# Minibinder variants against a CheW-like domain-containing protein

The target was a CheW-like domain-containing protein from Betaproteobacteria.

Target sequence: MSPVLALADSAASLREEFDRSFSLAPAPPAAGSVNLLTIRIGSDPYAIRLADIRGLHADRRILELPGPLPELLGVTNFRGQIVPVYQLAALLGKAAGAAPRWMVLAQASASLALAFEAFESHICADAGQLIASADSAGQGRPREGVRTASGVVPVLDIGALAAQIEARTRYASQRPQP

Starting binder sequence: STIIDVIRESWEKHKDDPSVDALIRMLNSFPKGSFEYRQYSLFMMIMLALKPYPRSKKLKKTAGEFMEKFFNSN

Predicted starting complex, target first:
Amino acid sequence: MSPVLALADSAASLREEFDRSFSLAPAPPAAGSVNLLTIRIGSDPYAIRLADIRGLHADRRILELPGPLPELLGVTNFRGQIVPVYQLAALLGKAAGAAPRWMVLAQASASLALAFEAFESHICADAGQLIASADSAGQGRPREGVRTASGVVPVLDIGALAAQIEARTRYASQRPQP
Amino acid sequence: STIIDVIRESWEKHKDDPSVDALIRMLNSFPKGSFEYRQYSLFMMIMLALKPYPRSKKLKKTAGEFMEKFFNSN
Repeated sequence: MSPVLALADSAASLREEFDRSFSLAPAPPAAGSVNLLTIRIGSDPYAIRLADIRGLHADRRILELPGPLPELLGVTNFRGQIVPVYQLAALLGKAAGAAPRWMVLAQASASLALAFEAFESHICADAGQLIASADSAGQGRPREGVRTASGVVPVLDIGALAAQIEARTRYASQRPQP
Repeated sequence: STIIDVIRESWEKHKDDPSVDALIRMLNSFPKGSFEYRQYSLFMMIMLALKPYPRSKKLKKTAGEFMEKFFNSN
């Protein structure tokens, strides 16, 4: 076996192990801390709890489709399962930019994906960095923030977004015909 | 047979001329709320998206490539 083929096999094995480890539940954070991803939607930063997702994927192909919700981009194939993909910017009421490069699979009872333009980093926040807001609660709107070196970043409620999508989809499918 | 096999058969029969009535009958053969119902419902969205765009070679080619990957990743 040539050294190039042996290196390629090793790289493929490492990629598979990374994908497997990322699919597992994240390691428990230190007591009183939370693991988050930071992302961008346009020029606006947001944070997502790792516990609220089942994976982060780059450059996954989306078959673009019209659907009952205007936020639906289409579907993607994930391990032999057709998974609907929603534009996160649109769910938040923001202008959608270029085709999103990134997506997360929501940790919800039904498999769905949320797509966005840019992933930035991972952070580990302690309790002092988490800020609750009593008056910002809404469907998918952040009611929590995380303090970072660059300021307070809103934390998305992925579970609430997924539940809202499911409820809206059910209502649209049940609309009476004339 | 599996839901993948059912979807493959439906794709082969309807990819060039989707039959809305046939797709709805197959969907309704699955219990509402079942995994199979949900997977076939998403597949039906693909087929119905093709129907109003018969001249879109790009959409048909992209859908075909998606279905090929879908069938090969089980």

All structures and outcomes here were computed rather than measured, and real binding may differ.

## 1. Candidate p.Trp11Leu/p.Leu59Phe

After p.Trp11Leu/p.Leu59Phe, the binder was predicted to hold the target far more loosely than the starting sequence did. Binder Trp11, in helix 1, had made no stable target contact, and Leu59, in helix 4, had only grazed target Leu63 and Glu64. The candidate could not be placed reliably on the target. Such marginal contacts did not explain the loss, though the binder's own packing may have suffered. The starting design remained the parent sequence, the best so far and the basis for further mutation.

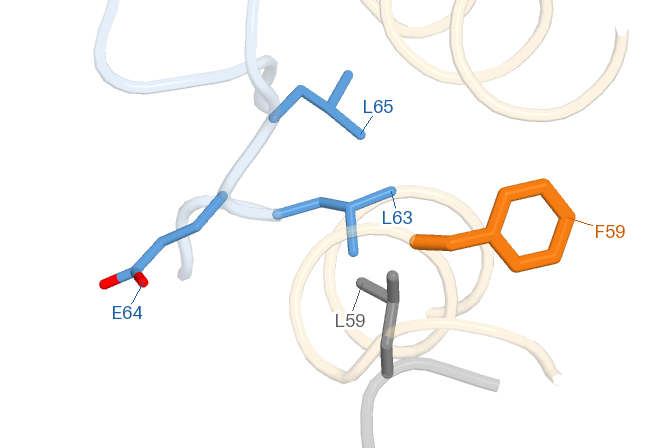
Binder p.Leu59Phe, overlaid on the parent pose near target Leu63, Glu64 and Leu65, with the old side chain gray, the new one orange and target residues blue. Throughout, dashed lines are the polar contacts of just the one model drawn; the text follows the consensus of the predictions, so the two can differ.

## 2. Candidate p.Ala63Leu/p.Phe70Arg

Status of p.Ala63Leu/p.Phe70Arg: predicted affinity greatly diminished versus the parent sequence. In binder helix 4, Ala63 had rested against target Leu63, and Phe70 against target Asn77, Gly80, Gln81 and Ile82. No dependable bound arrangement emerged. Replacing an aromatic ring with a charge, or crowding the alanine's position, could have been responsible. Neither mutation was kept.

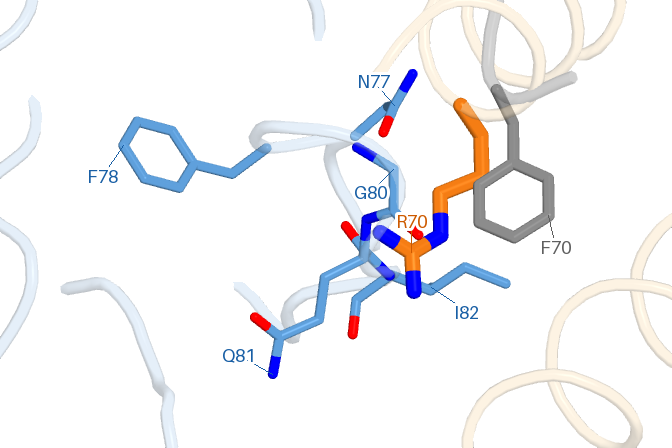
Binder p.Phe70Arg, overlaid on the parent pose beside target Asn77, Gly80, Gln81 and Ile82.

## 3. Candidate p.Ile4Lys/p.Met44Thr/p.Lys69Ser

In terms of predicted binding, p.Ile4Lys/p.Met44Thr/p.Lys69Ser was a large improvement over the parent sequence. Binder Lys69, in helix 4, had held its positive charge near target Arg61. Serine removed that pairing, kept the backbone hydrogen bond to target Asn77 and added a further hydrogen bond to it, although binder Phe70 no longer packed there.

Binder position 4 still only brushed target Gly80, and position 44 made no steady contact before or after. Ser69 was therefore the likeliest contributor, but it was not tested alone. All three mutations entered the parent sequence.

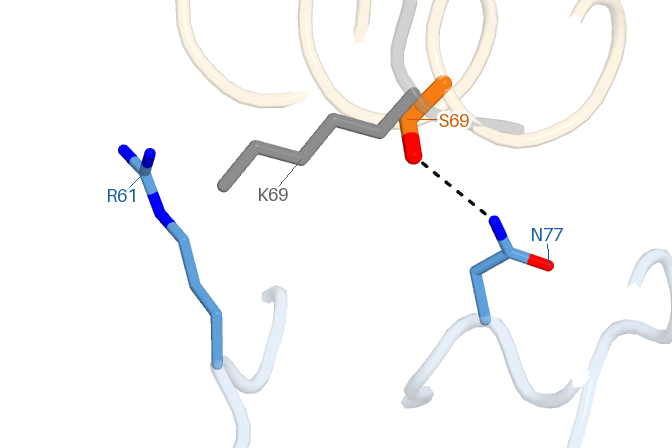
Binder p.Lys69Ser with target Arg61 and Asn77.

## 4. Candidate p.Leu42Tyr/p.Tyr53Trp/p.Ala63Trp

After p.Leu42Tyr/p.Tyr53Trp/p.Ala63Trp, the binder's modelled grip was far looser than that of the parent sequence. Binder Leu42, in helix 3, had fitted against target Ile82 and Pro84, and Ala63 against target Leu63, while the binder's loop residue Tyr53 had lacked a consistent partner. The candidate had no convincing placement. Every mutation added bulk, so overcrowding at position 42 or 63 seemed plausible. The set was dropped.

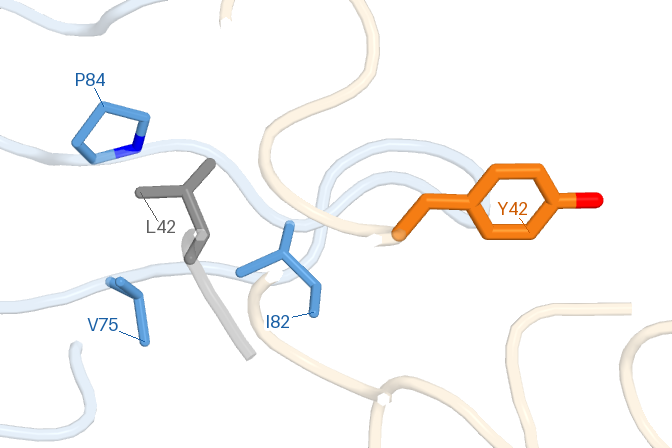
Binder p.Leu42Tyr, superimposed on the parent pose with target Val75, Ile82 and Pro84.

## 5. Candidate p.Phe66Ile/p.Phe70Leu

Status of p.Phe66Ile/p.Phe70Leu: computed affinity sharply diminished versus the parent sequence. Binder Phe66, in helix 4, had spanned target Leu63, Val75, Thr76, Asn77 and Ile82, whereas isoleucine reached only target Arg61. Binder Leu70 kept the old ring's partners and added target Asn77.

Elsewhere, binder Ile46 gained target Ile82 and binder Thr62 gained target Leu63, while binder Met45 left target Leu72. Losing the broad ring at position 66 probably cost the most. The parent sequence stood.

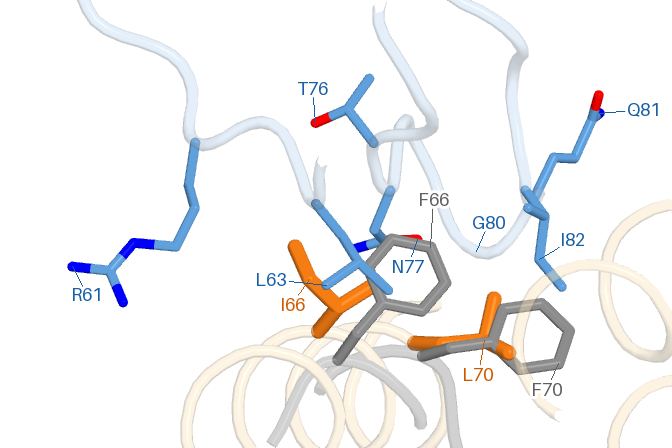
Binder p.Phe66Ile/p.Phe70Leu among target Arg61, Leu63, Asn77, Gln81 and Ile82.

## 6. Candidate p.Val20Glu/p.Pro52Glu

In terms of expected binding, p.Val20Glu/p.Pro52Glu was an improvement over the parent sequence. Neither original binder residue had engaged the target steadily. Glu20, in helix 2, formed a salt bridge with target Arg175, and Glu52, at the end of helix 3, lay against target Pro176. Extending the interface along this target loop may have produced the gain, though the contributions could not be separated. Both mutations were carried forward.

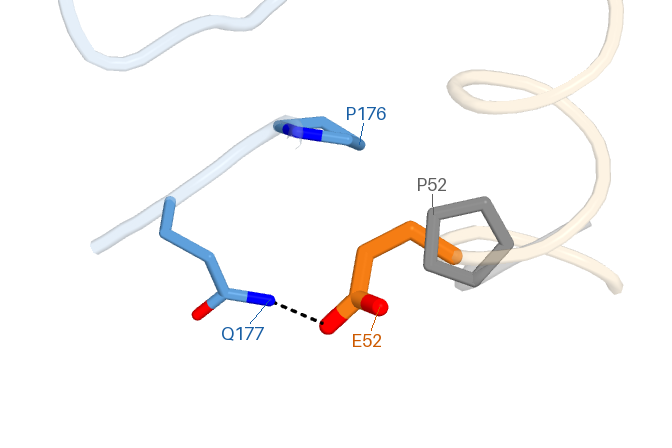
Binder p.Pro52Glu with target Pro176 and Gln177.

## 7. Candidate p.Leu48Trp/p.Tyr53Arg

After p.Leu48Trp/p.Tyr53Arg, the binder was expected to hold on about as tightly as the parent sequence did. Binder Leu48, in helix 3, had skimmed target Ala172 and Pro176, and tryptophan made fuller contact with that proline. Binder Tyr53 by then leaned on target Pro66 and Pro176, which arginine gave up. Binder Met45 also lost target Leu65 and Leu72, and binder Ala63 lost target Leu63. Gains and losses may have cancelled, and the mutations were not adopted.

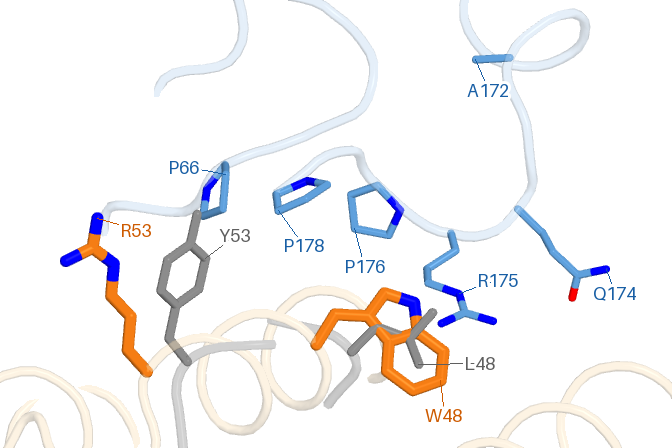
Binder p.Leu48Trp/p.Tyr53Arg near target Pro66, Ala172, Arg175 and Pro176.

## 8. Candidate p.Met26Lys/p.Met45Tyr

Status of p.Met26Lys/p.Met45Tyr: predicted affinity roughly retained from the parent sequence. Binder position 26, in helix 2, had no lasting target contact with either side chain. In helix 3, Tyr45 met target Leu65, Leu72 and Tyr171 just as methionine had, suggesting that this hydrophobic patch accepted either a flexible chain or a ring. The parent sequence was left unchanged.

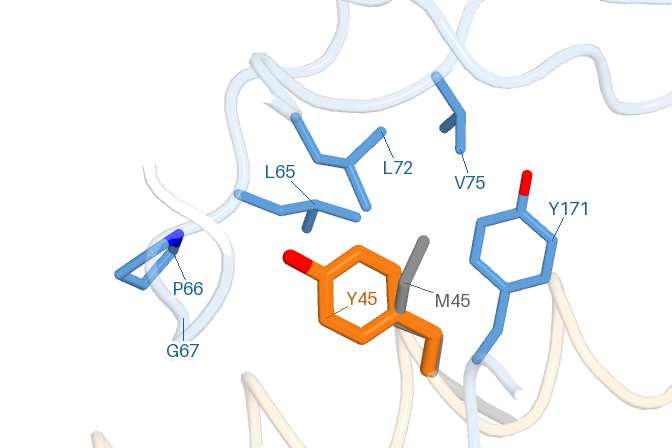
Binder p.Met45Tyr with target Leu65, Leu72, Val75 and Tyr171.

## 9. Candidate p.Gln39His/p.Leu42Ile

In terms of modelled binding, p.Gln39His/p.Leu42Ile was a long step backward from the parent sequence. Binder Gln39, in helix 3, had packed against target Gln81 and Ile82 and hydrogen-bonded to the Ile82 backbone. Histidine scarcely reached them and lost the bond. Binder Ile42 kept target Ile82 and Pro84 but exchanged Tyr171 for Val75.

The binder shifted, and its Arg38 parted from target Ala110, Ser111 and Glu166. Glutamine's amide may have helped position the helix, though isoleucine's branching could also have disturbed it. Both mutations were discarded.

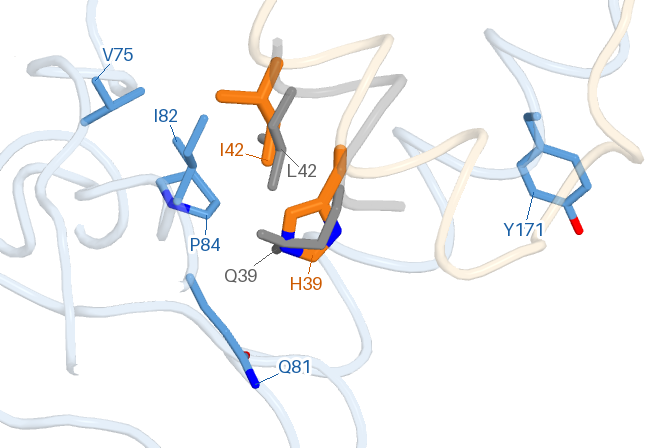
Binder p.Gln39His/p.Leu42Ile with target Val75, Gln81, Ile82, Pro84 and Tyr171.

## 10. Candidate p.Gln39Thr/p.Phe70His

After p.Gln39Thr/p.Phe70His, the predicted hold on the target was much weaker than that of the parent sequence. Binder Gln39 and Phe70 had both covered target Gln81 and Ile82, with Phe70 also meeting Gly80. The candidate's position on the target was uncertain. Threonine was perhaps too short for glutamine's bond to the target backbone, and histidine too polar to replace phenylalanine. Neither was retained.

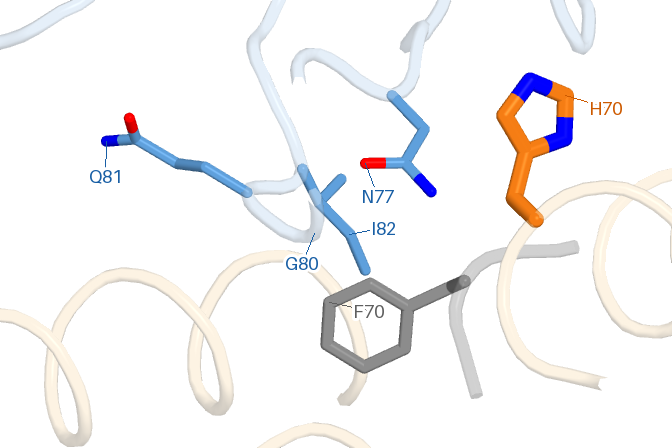
Binder p.Phe70His beside target Asn77, Gly80, Gln81 and Ile82.

## 11. Candidate p.Ile46Lys/p.Leu59Phe/p.Asn74Asp

Status of p.Ile46Lys/p.Leu59Phe/p.Asn74Asp: expected affinity severely diminished versus the parent sequence. Binder Ile46, in helix 3, had nestled against target Leu63 and Val75. Binder Leu59 had only glanced off target Glu64 and Leu65, and the binder's terminal Asn74 off target Arg79 and Gly80. No trustworthy complex was obtained. Putting lysine's charge against a nonpolar surface was a likely penalty, but p.Leu59Phe, shared with candidate 1, also remained suspect. The parent sequence was kept.

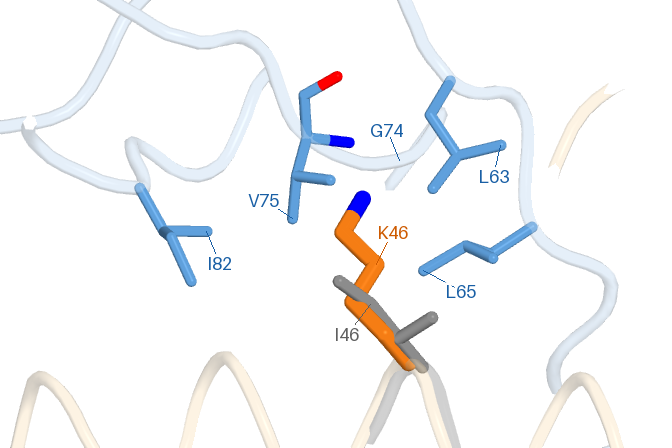
Binder p.Ile46Lys, overlaid on the parent pose among target Leu63, Leu65, Val75 and Ile82.

## 12. Candidate p.Ile7Leu/p.Arg38Asn/p.Ser41Leu

In terms of computed binding, p.Ile7Leu/p.Arg38Asn/p.Ser41Leu was a step backward from the parent sequence. Binder Arg38, in helix 3, had lain against target Ala110, hydrogen-bonded to the Ser111 backbone and formed a salt bridge with Glu166. The shorter, neutral asparagine kept only a faint touch on Ala110, which plausibly explained the decline.

Binder positions 7 and 41 stayed peripheral. Binder Met45 also lost target Leu65 and Leu72, and binder Ala49 lost target Pro66. The candidate was set aside.

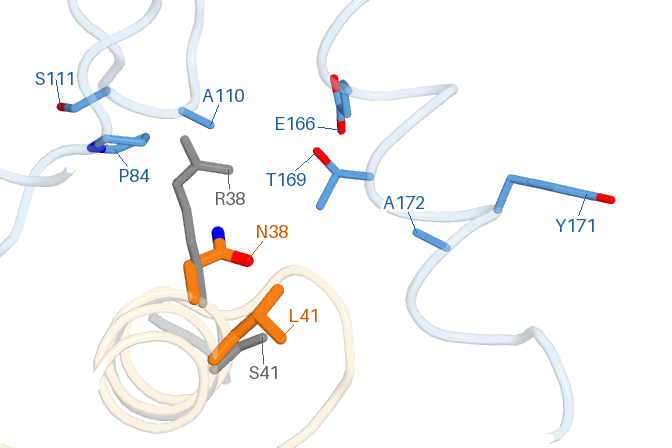
Binder p.Arg38Asn/p.Ser41Leu near target Ala110, Ser111, Glu166, Thr169 and Tyr171.

## 13. Candidate p.Ser41Ile/p.Thr62Val/p.Ser69Leu

After p.Ser41Ile/p.Thr62Val/p.Ser69Leu, the binder was predicted to hold on far more loosely than the parent sequence did. Binder Leu69 lost serine's hydrogen bonds to target Asn77 and merely brushed that residue and Arg61. Binder Val62 sat more fully against target Leu63, while binder Ile41 gave up light contact with target Tyr171 and Ala172.

The binder moved, separating its Arg38 from the target Ser111 backbone and its Met45 from target Leu65 and Leu72. The lost polar anchoring may have outweighed the added packing. Nothing was carried forward.

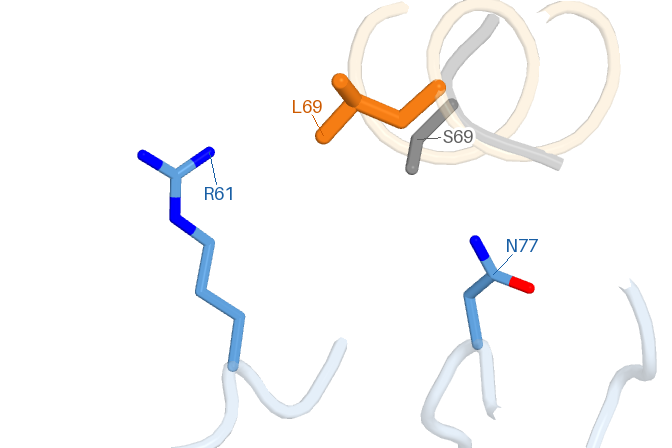
Binder p.Ser69Leu with target Arg61 and Asn77.

## 14. Candidate p.Phe35Pro/p.Ser69Glu

Status of p.Phe35Pro/p.Ser69Glu: modelled affinity diminished versus the parent sequence. Binder Phe35, in helix 3, had rested on target Gln81, a contact proline did not maintain. Binder Glu69 traded the hydrogen bonds to target Asn77 for a salt bridge with target Arg61 and packing against Leu63. The binder repositioned, and its Ala49 left target Pro66. The new charge pair apparently did not repay these losses, though proline may also have strained the helix. The parent sequence was retained.

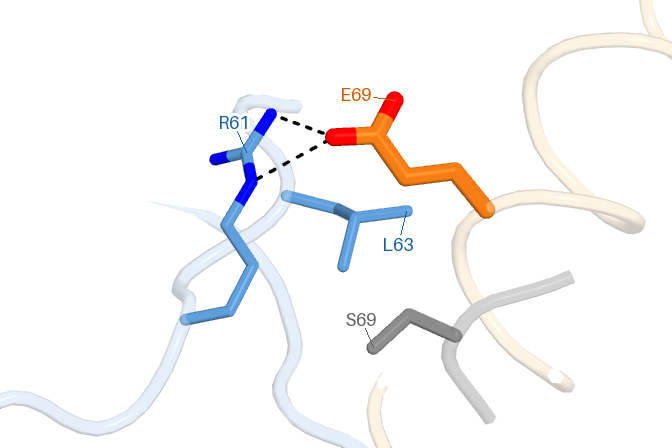
Binder p.Ser69Glu near target Arg61 and Leu63, with the parent binder overlaid on the new pose.

## 15. Candidate p.Arg38Ser/p.Phe43Val/p.Met45Gly

In terms of predicted binding, p.Arg38Ser/p.Phe43Val/p.Met45Gly was a step back from the parent sequence. Each mutation shrank a residue in binder helix 3. Ser38 lost target Ala110, Ser111 and Glu166, and Gly45 lost target Leu65, Leu72 and Tyr171, while position 43 still just grazed target Ile82. Binder Gln39 stopped packing against target Gln81, as did binder Tyr53 against target Pro66. Reduced reach at positions 38 and 45 was a reasonable explanation, and the mutations were not kept.

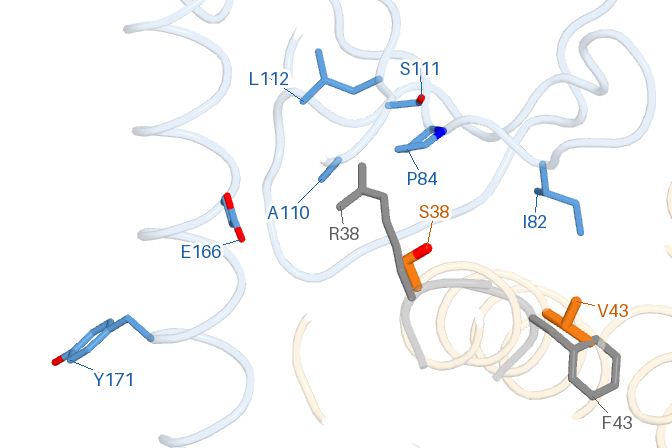
Binder p.Arg38Ser/p.Phe43Val with target Ile82, Ala110, Ser111 and Glu166.

## Overall best sequence and what the predictions favored

Candidate 6 was the best overall, with predicted binding far stronger than that of the starting sequence. It carried p.Ile4Lys/p.Val20Glu/p.Met44Thr/p.Pro52Glu/p.Lys69Ser.

Final binder sequence: STIKDVIRESWEKHKDDPSEDALIRMLNSFPKGSFEYRQYSLFTMIMLALKEYPRSKKLKKTAGEFMESFFNSN

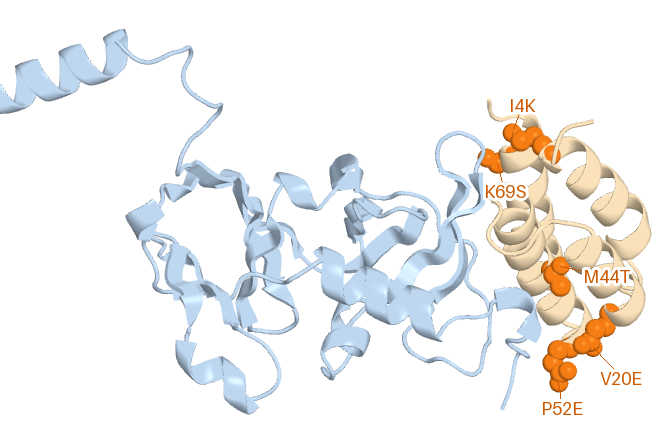
The whole final complex, with the target pale blue, the binder pale orange and side chains that differ from the start shown as orange spheres.

The predictions favored a nonpolar face on binder helices 3 and 4, although the grouped mutations made each positional preference an inference. Aliphatic Leu42 and Ile46, small Ala63 and aromatic Phe66 and Phe70 covered the target surface around Leu63, Val75, Ile82 and Pro84. Binder position 45 accepted methionine or tyrosine against target Leu65, Leu72 and Tyr171.

Around that face, the predictions favored specific polar binder residues: Gln39 for the target Ile82 backbone, long, positive Arg38 for target Ser111 and Glu166, and small Ser69 for target Asn77. Glutamates at binder positions 20 and 52 were favored as a pair, reaching target Arg175 and Pro176.

The changes to avoid in the binder, judging by predicted binding, were positive charge at 46, 69 or 70, added bulk at 42 or 63, shorter side chains at 38 or 39, replacement of phenylalanine at 35, 66 or 70, and any residue at 69 that gave up hydrogen bonding to target Asn77.